User: An arginine on one helix of my target, a MarR family transcriptional regulator from Alphaproteobacteria, lies among mostly nonpolar neighbours. How does the starting nanobody meet that surface?

Target sequence: MHMLGRLRAKHFYTPVMADRAMDVMLSLFVGELQSSPVSDTALAVGNMLSPEEATAVIDRLVQAGLVAVSGEEPERRTVGLTPLGSARMRSYVSDYPDV

Starting nanobody: QVQLQESGGGLVQPGGSLRLSCAASGRISSKSLMSWFRQAPGKEREFVAVAGRGNGGTFYADSVQGRFTVSRDDAKNTVYLQMNSLKPEDTAVYYCAIFNGKSVFDLPDYWGQGTQVTVSA

Advisor: That is the target's Arg88, numbering sequentially along each chain rather than by an antibody scheme. It hydrogen-bonds to the backbone of the binder's CDR3 loop, while CDR1, CDR2 and the framework lie along the same helix. All structures and binding effects here are computed, not measured.

User: Up, down, or flat: predicted binding after swapping the binder's Phe59 to Met?

Advisor: Down. In CDR2, Phe59 covers the target's Pro83, Ser86, Ala87 and Arg90, whereas Met reaches only Pro83 and Ala87. A broad ring probably covers this helix face better than a thin, flexible chain. The starting design remains the running best.

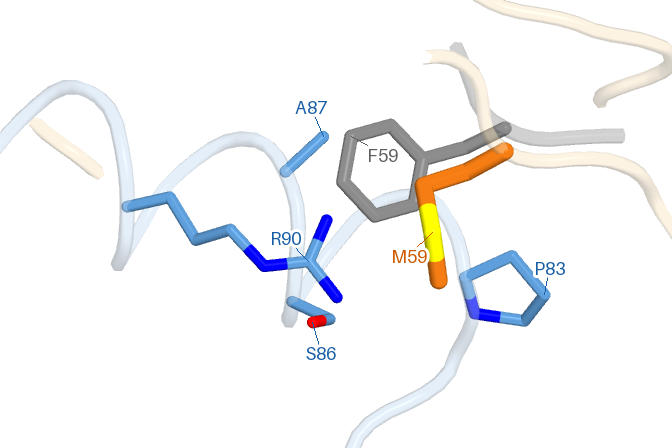
Phe59 to Met beside Pro83, Ser86, Ala87 and Arg90, with the old side chain gray, the new one orange and target residues blue. In every panel, a dashed line is a polar contact in that particular model; only those that persist from model to model count as bonds in the text.

User: Is predicted binding enhanced by the variant with Lys31 to Leu and Val50 to Trp?

Advisor: No, greatly diminished, and the binder cannot be placed reliably. Lys31 in CDR1 hydrogen-bonds with the target's Ser91 and Ser94 and rests against Asp95; Val50 in CDR2 just grazes Ala87. Leu may suit that polar patch poorly, or Trp may crowd the interface, but the effects cannot be separated.

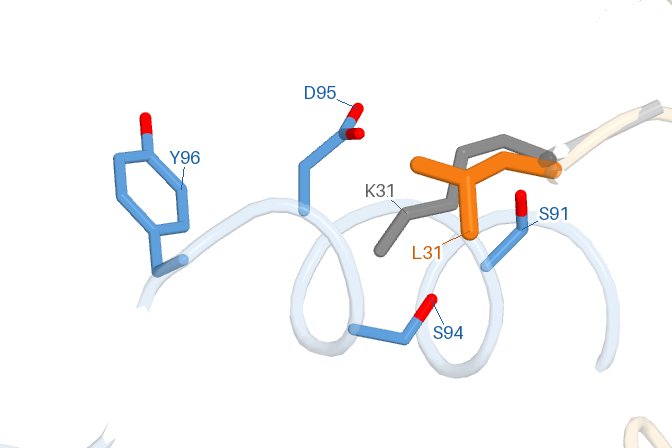
Lys31 to Leu near the target's Ser91, Ser94, Asp95 and Tyr96.

User: Is Phe105 to Ile with Asp106 to Tyr an improvement or a regression in modelled binding?

Advisor: A large regression, with no dependable binding mode. In CDR3, Phe105 sits in a hydrophobic pocket formed by the target's Phe12, Ala21, Met22, Met25, Leu61 and Leu66, and Asp106 bonds to Arg88 through its backbone. Losing the ring, the charge or both could be responsible.

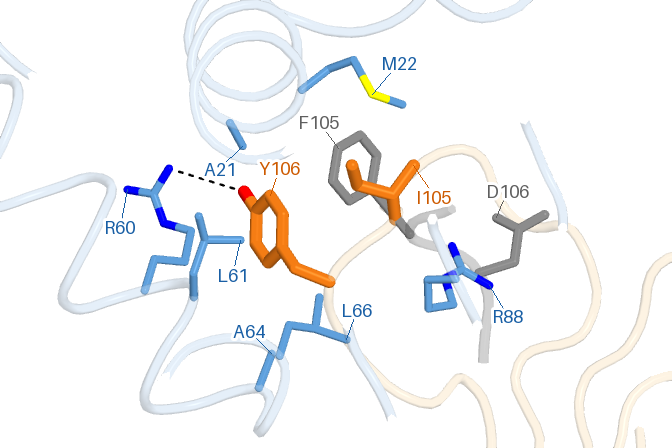
Phe105 to Ile and Asp106 to Tyr, with the target's Ala21, Met22, Leu61, Leu66 and Arg88.

User: If we swap only Asp106 to Asn, is the binder expected to hold on any differently?

Advisor: Yes, it is predicted to lose hold badly, with no clear placement. Asn has nearly the same shape and could make the same backbone bond to the target's Arg88, so that contact does not explain the result. Asp's negative charge may complement the arginine or help organize the loop.

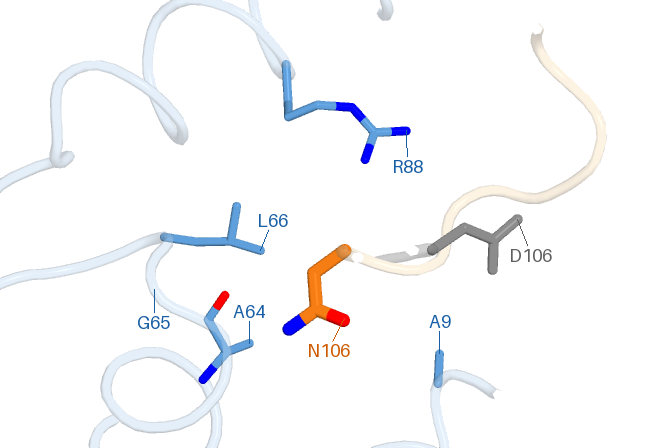
Asp106 to Asn near the target's Ala9, Leu66 and Arg88.

User: Rank Val104 to Ala against the running best: which is predicted to bind more strongly?

Advisor: The running best, by far; the variant finds no convincing fit. Val104 in CDR3 nestles against the target's Met22, Met89 and Tyr92 while its backbone bonds to Arg88. Ala is probably too small to fill that nonpolar hollow.

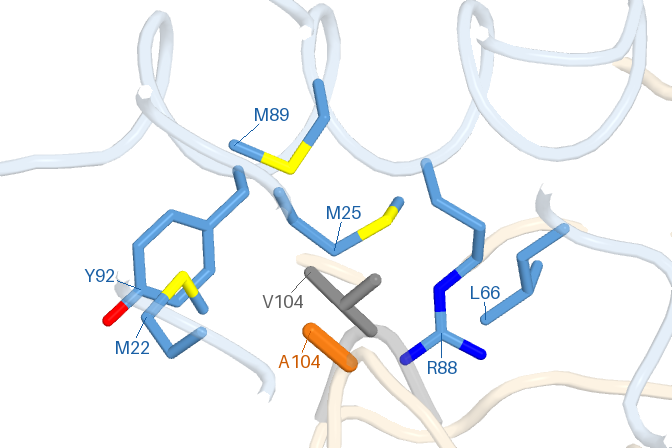
Val104 to Ala among the target's Met22, Arg88, Met89 and Tyr92.

User: Would Phe105 to Leu disrupt predicted binding?

Advisor: No, it enhances it, and this variant becomes the running best. Leu keeps the target's Ala21 and Met22, gains Ala18, and gives up the ring's contacts with Phe12, Met25, Leu61 and Leu66. It touches less yet fares better, so fit may matter more than size in this pocket.

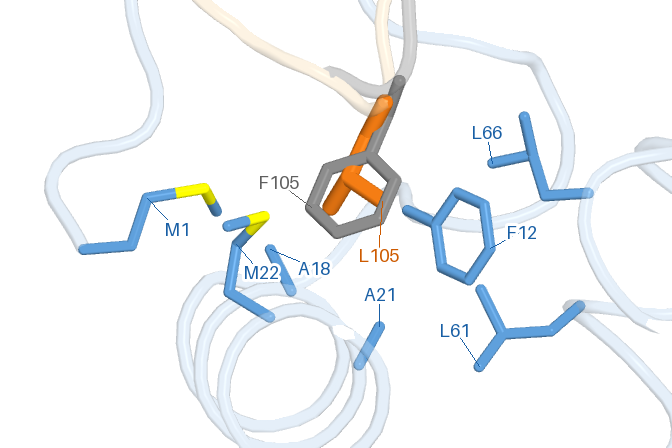
Phe105 to Leu with the target's Phe12, Ala18, Ala21, Met22, Leu61 and Leu66.

User: Up, down, or flat: computed binding after Leu105 to Ile?

Advisor: Down, so Leu stays. Ile retains the target's Ala18 and Ala21 but trades Met22 for Tyr13 and Leu66. It is the same size as Leu but branches nearer the backbone, which may steer it away from Met22.

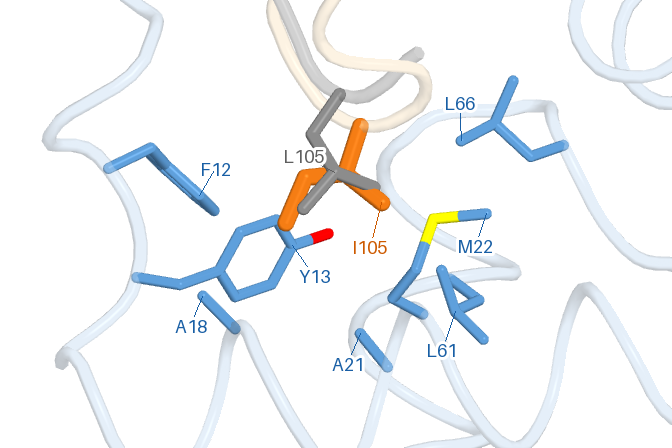
Leu105 to Ile with the target's Tyr13, Ala18, Ala21, Met22 and Leu66.

User: Is predicted binding enhanced by Leu33 to His together with Phe99 to Asp?

Advisor: No, sharply diminished. Leu33 in CDR1 lies against the target's Ala87, Arg88 and Ser91, whereas His meets Pro83 and Leu84. In CDR3, Asp99 keeps Phe99's contacts with Leu84 and Arg88 and adds a salt bridge to the arginine. But the binder moves toward the target's Gln63, Ala64 and Gly65, losing Lys31's hydrogen bonds and framework Phe47's contact with Leu84. The salt bridge apparently cannot make up for two nonpolar side chains turning polar, though neither swap can be blamed alone.

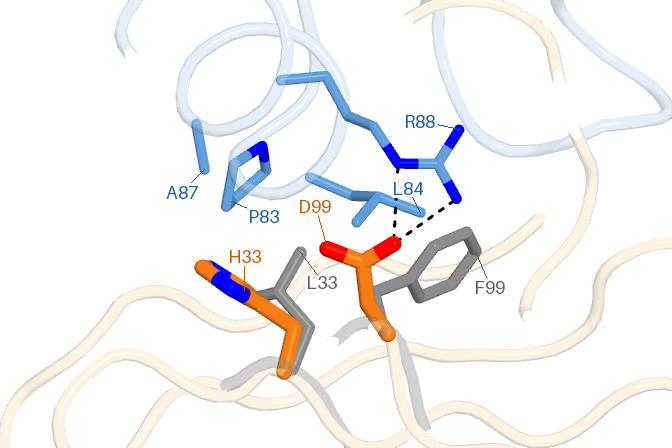
Leu33 to His and Phe99 to Asp beside the target's Pro83, Leu84, Ala87 and Arg88.

User: For predicted binding, is Asp109 to Tyr an improvement or a regression over the running best?

Advisor: A severe regression, leaving the binder's position uncertain. Asp109 in CDR3 has no lasting contact with the target, so the contacts offer no explanation. It may support the loop's shape, or Tyr may get in the way.

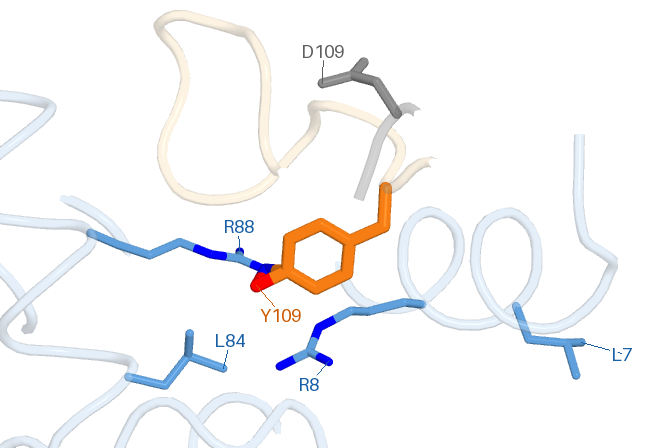
Asp109 to Tyr, shown with the target's Leu7, Arg8, Leu84 and Arg88.

User: With Gly56 to Phe and Ser103 to Gly, does the modelled binder hold on any differently?

Advisor: Yes, its predicted hold weakens. In CDR2, Phe56 keeps glycine's backbone bond to the target's Arg90 and adds contact with Ala87, Arg90 and Ser91. In CDR3, however, Gly103 loses serine's backbone bond to Arg88, as does Asp106, and Val104 slips off Arg88 and Met89. Glycine may loosen the loop, though the swaps are not tested apart.

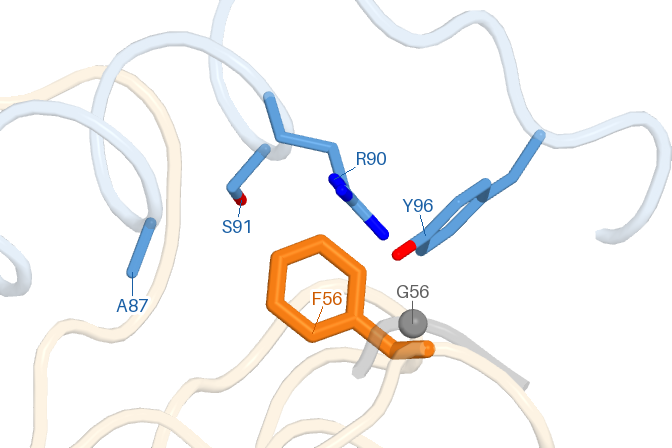
Gly56 to Phe beside the target's Ala87, Arg90 and Ser91.

User: Rank Phe99 to Leu plus Asp106 to Trp against the running best: which should bind more strongly?

Advisor: The running best, by a wide predicted margin; no trustworthy complex emerges for the variant. Leu offers less surface than Phe for covering the target's Leu84 and Arg88, and Trp replaces a small acid with a bulky ring. Since even Asn is poorly tolerated at 106, this says little about Leu99.

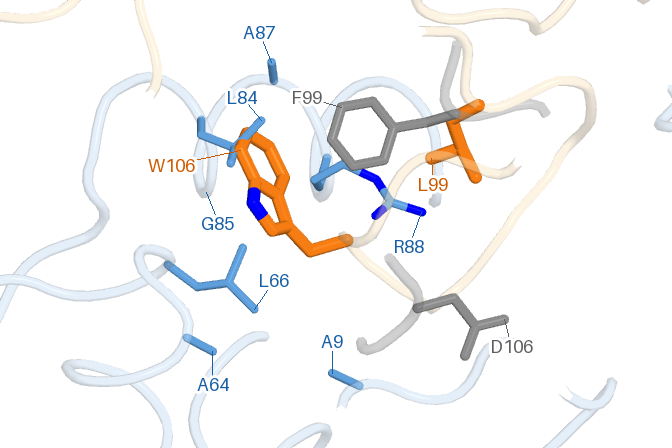
Phe99 to Leu and Asp106 to Trp, with the target's Ala9, Leu66, Leu84 and Arg88.

User: Would Asp106 to Tyr on its own disrupt predicted binding?

Advisor: Yes, heavily, and the model cannot settle on a placement. Tyr can hydrogen-bond, but like Asn it lacks the negative charge that may suit the neighbourhood of the target's Arg88. This swap could by itself account for the earlier loss when paired with Ile105.

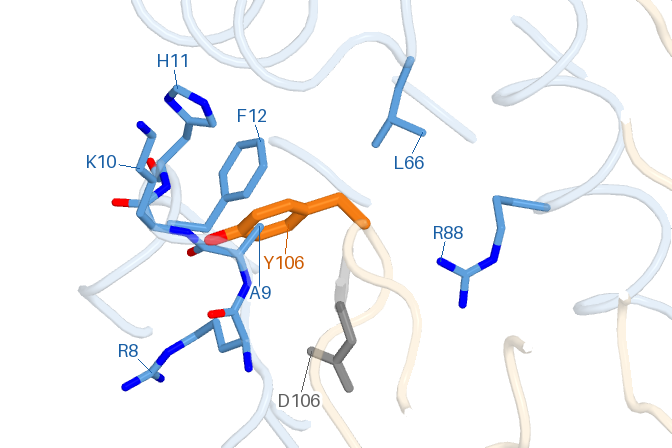
Asp106 to Tyr near the target's Ala9, Lys10, Phe12, Leu66 and Arg88.

User: Up, down, or flat: expected binding after Leu105 to Met?

Advisor: Far down. Met keeps the target's Ala21 but exchanges Ala18 and Met22 for Tyr13 and Leu61. The whole binder repositions, and its Lys31 loses the bond to the backbone of the target's Ser94. Leu, Ile, Met and Phe are all hydrophobic, so the pocket seems to distinguish them by shape.

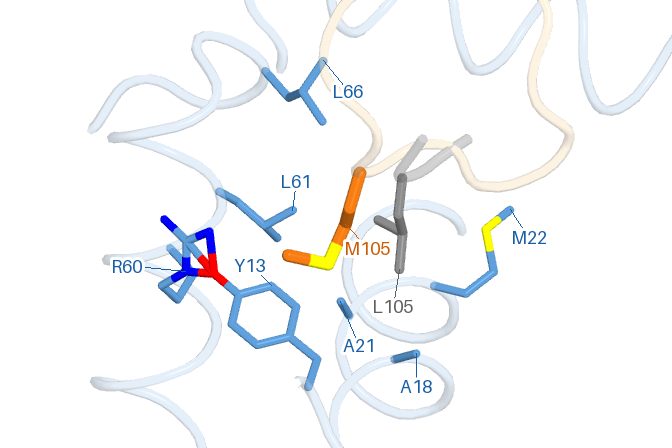
Leu105 to Met with the target's Tyr13, Ala18, Ala21, Met22 and Leu61.

User: Is computed binding enhanced by the Leu33 to Asn variant?

Advisor: No, diminished. Asn still touches the target's Ala87 and replaces leucine's packing against Arg88 and Ser91 with hydrogen bonds. The binder's Phe47 and Val50 gain contact with Pro83 and Ala87, respectively, but its Val104 and Asp106 lose their backbone bonds to Arg88. A polar side chain here may draw the arginine away from CDR3.

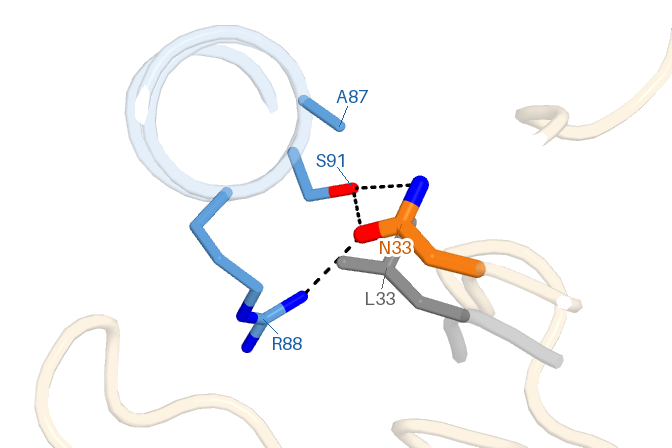
Leu33 to Asn beside the target's Ala87, Arg88 and Ser91.

User: Is Leu33 to Tyr with Asp106 to Ile a predicted improvement or a regression?

Advisor: A major regression, without a credible docked arrangement. Tyr may be too large for leucine's place against the target's Ala87, Arg88 and Ser91. But Ile also removes the charge at 106, so the cost of Tyr33 itself is unknown.

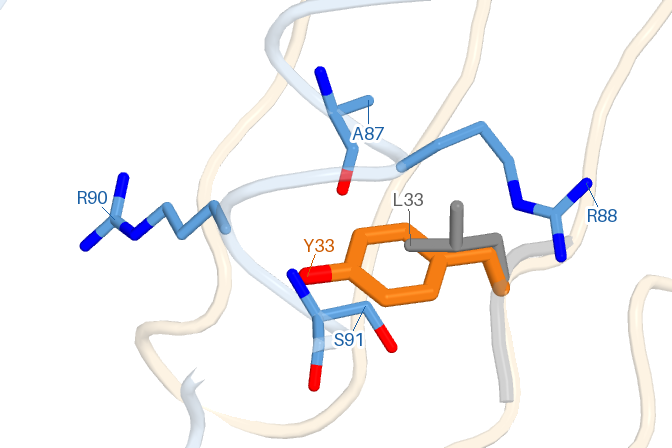
Leu33 to Tyr near the target's Ala87, Arg88, Arg90 and Ser91.

User: If we swap Asp106 to Phe, does the predicted hold on the target change?

Advisor: Yes, it drops steeply, and how the binder would sit is unclear. Asn, Tyr and Phe each do this unaided, despite differing in size and polarity. That points to something particular to Asp, probably its carboxylate, beyond the backbone bond to the target's Arg88.

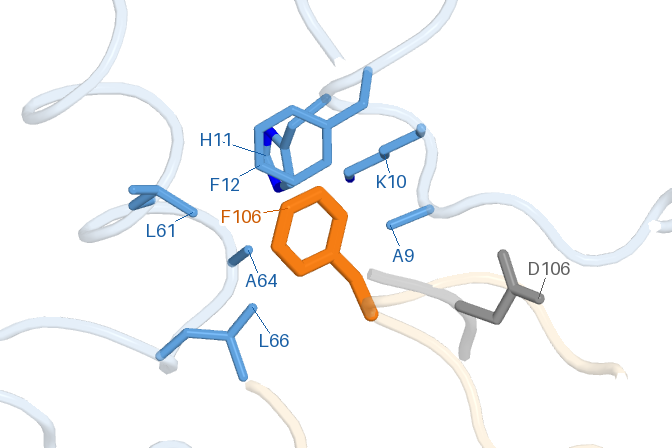
Asp106 to Phe near the target's Ala9, Lys10, Phe12 and Leu66.

User: Rank Gly52 to Leu against the running best: which binds more strongly in the predictions?

Advisor: The variant appears stronger and becomes the running best. Gly52 in CDR2 makes no persistent contact, while Leu reaches the target's Ala87, Arg90 and Ser91. It probably fills an empty space over the helix, covering the small alanine and the nonpolar stem of the arginine.

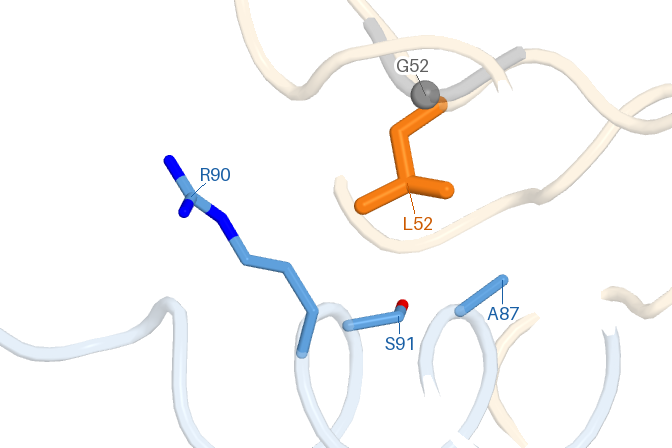
Gly52 to Leu beside the target's Ala87, Arg90 and Ser91.

User: Would Val104 to Pro with Leu107 to Pro disrupt modelled binding?

Advisor: No, predicted binding is enhanced, and both swaps join the running best. Pro104 keeps valine's contacts with the target's Met22, Arg88, Met89 and Tyr92, including the backbone bond to Arg88. Pro107, also in CDR3, brushes Ala9 and Lys10 as Leu did, though no longer His11. With contacts so similar, the prolines may help by stiffening the loop in its bound shape, but neither can be credited alone.

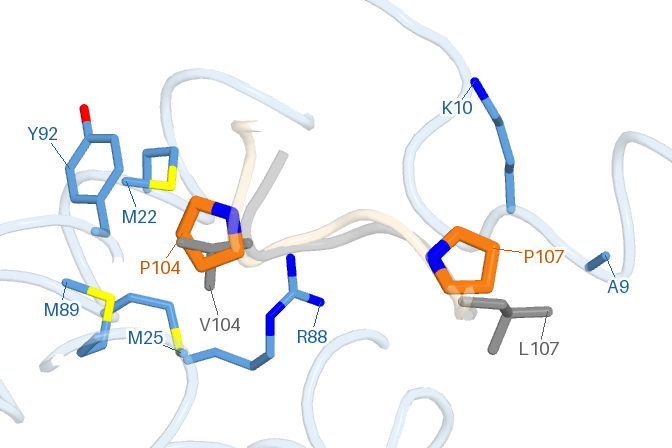
Val104 to Pro and Leu107 to Pro, with the target's Ala9, Lys10, Met22, Arg88, Met89 and Tyr92.

User: Up, down, or flat: predicted binding after Gly57 to Asn and Lys102 to Pro?

Advisor: Flat, so neither is carried forward. Position 57 in CDR2 stays clear of the target either way. In CDR3, Lys102 only skims the target's Tyr92, and Pro skims Tyr92 and Tyr96. Both positions seem peripheral.

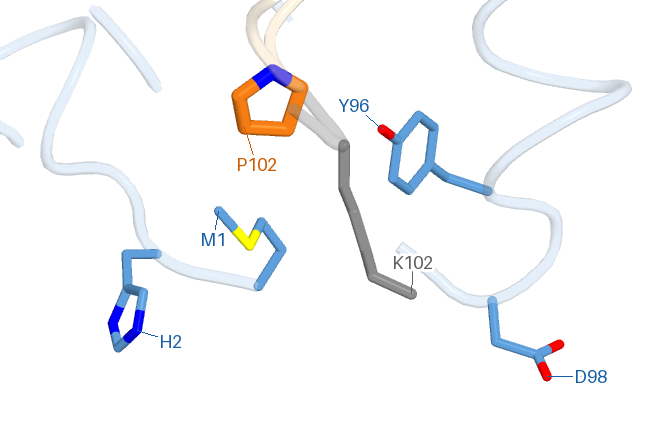
Lys102 to Pro, shown with the target's Met1, His2, Tyr96 and Asp98.

User: Which design is best overall?

Advisor: The one carrying Gly52 to Leu, Val104 to Pro, Phe105 to Leu and Leu107 to Pro. It is predicted to bind far better than the start, with a confidently modelled interface.

Final nanobody: QVQLQESGGGLVQPGGSLRLSCAASGRISSKSLMSWFRQAPGKEREFVAVALRGNGGTFYADSVQGRFTVSRDDAKNTVYLQMNSLKPEDTAVYYCAIFNGKSPLDPPDYWGQGTQVTVSA

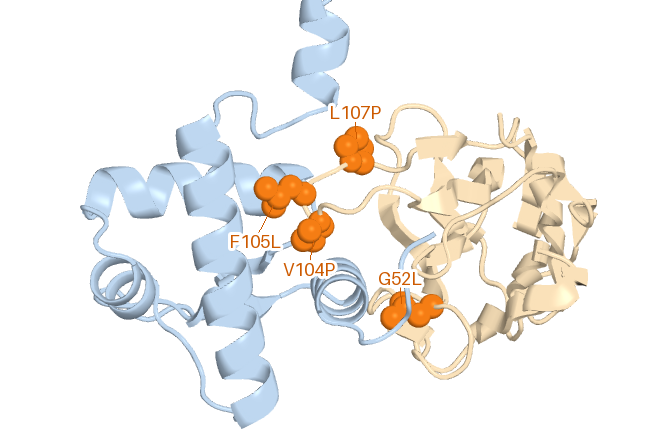
The whole final complex, with the target pale blue, the binder pale orange and side chains that differ from the start as orange spheres.

User: What does this target want from a binder?

Advisor: The predictions favor a CDR3 whose backbone at Ser103, Pro104 and Asp106 hydrogen-bonds to the target's Arg88. Position 104 needs a compact nonpolar side chain, Val or Pro, against Met22, Met89 and Tyr92, with Pro favored when paired with Pro107. Position 105 does best with Leu, which in the final design meets Phe12, Ala18, Ala21 and Met22.

Along the target's helix from Pro83 to Ser91, they favor nonpolar cover: Leu at the binder's 33 and 52 and Phe at 59, with Phe47 and Phe99 retained against Leu84.

They disfavor replacing Asp106, even with Asn, as well as Tyr at 109, Ala at 104, Ile or Met at 105, Met at 59 and Asn at 33. Above all, they suggest avoiding swaps that gain contacts elsewhere at the cost of CDR3's hold on the target's Arg88.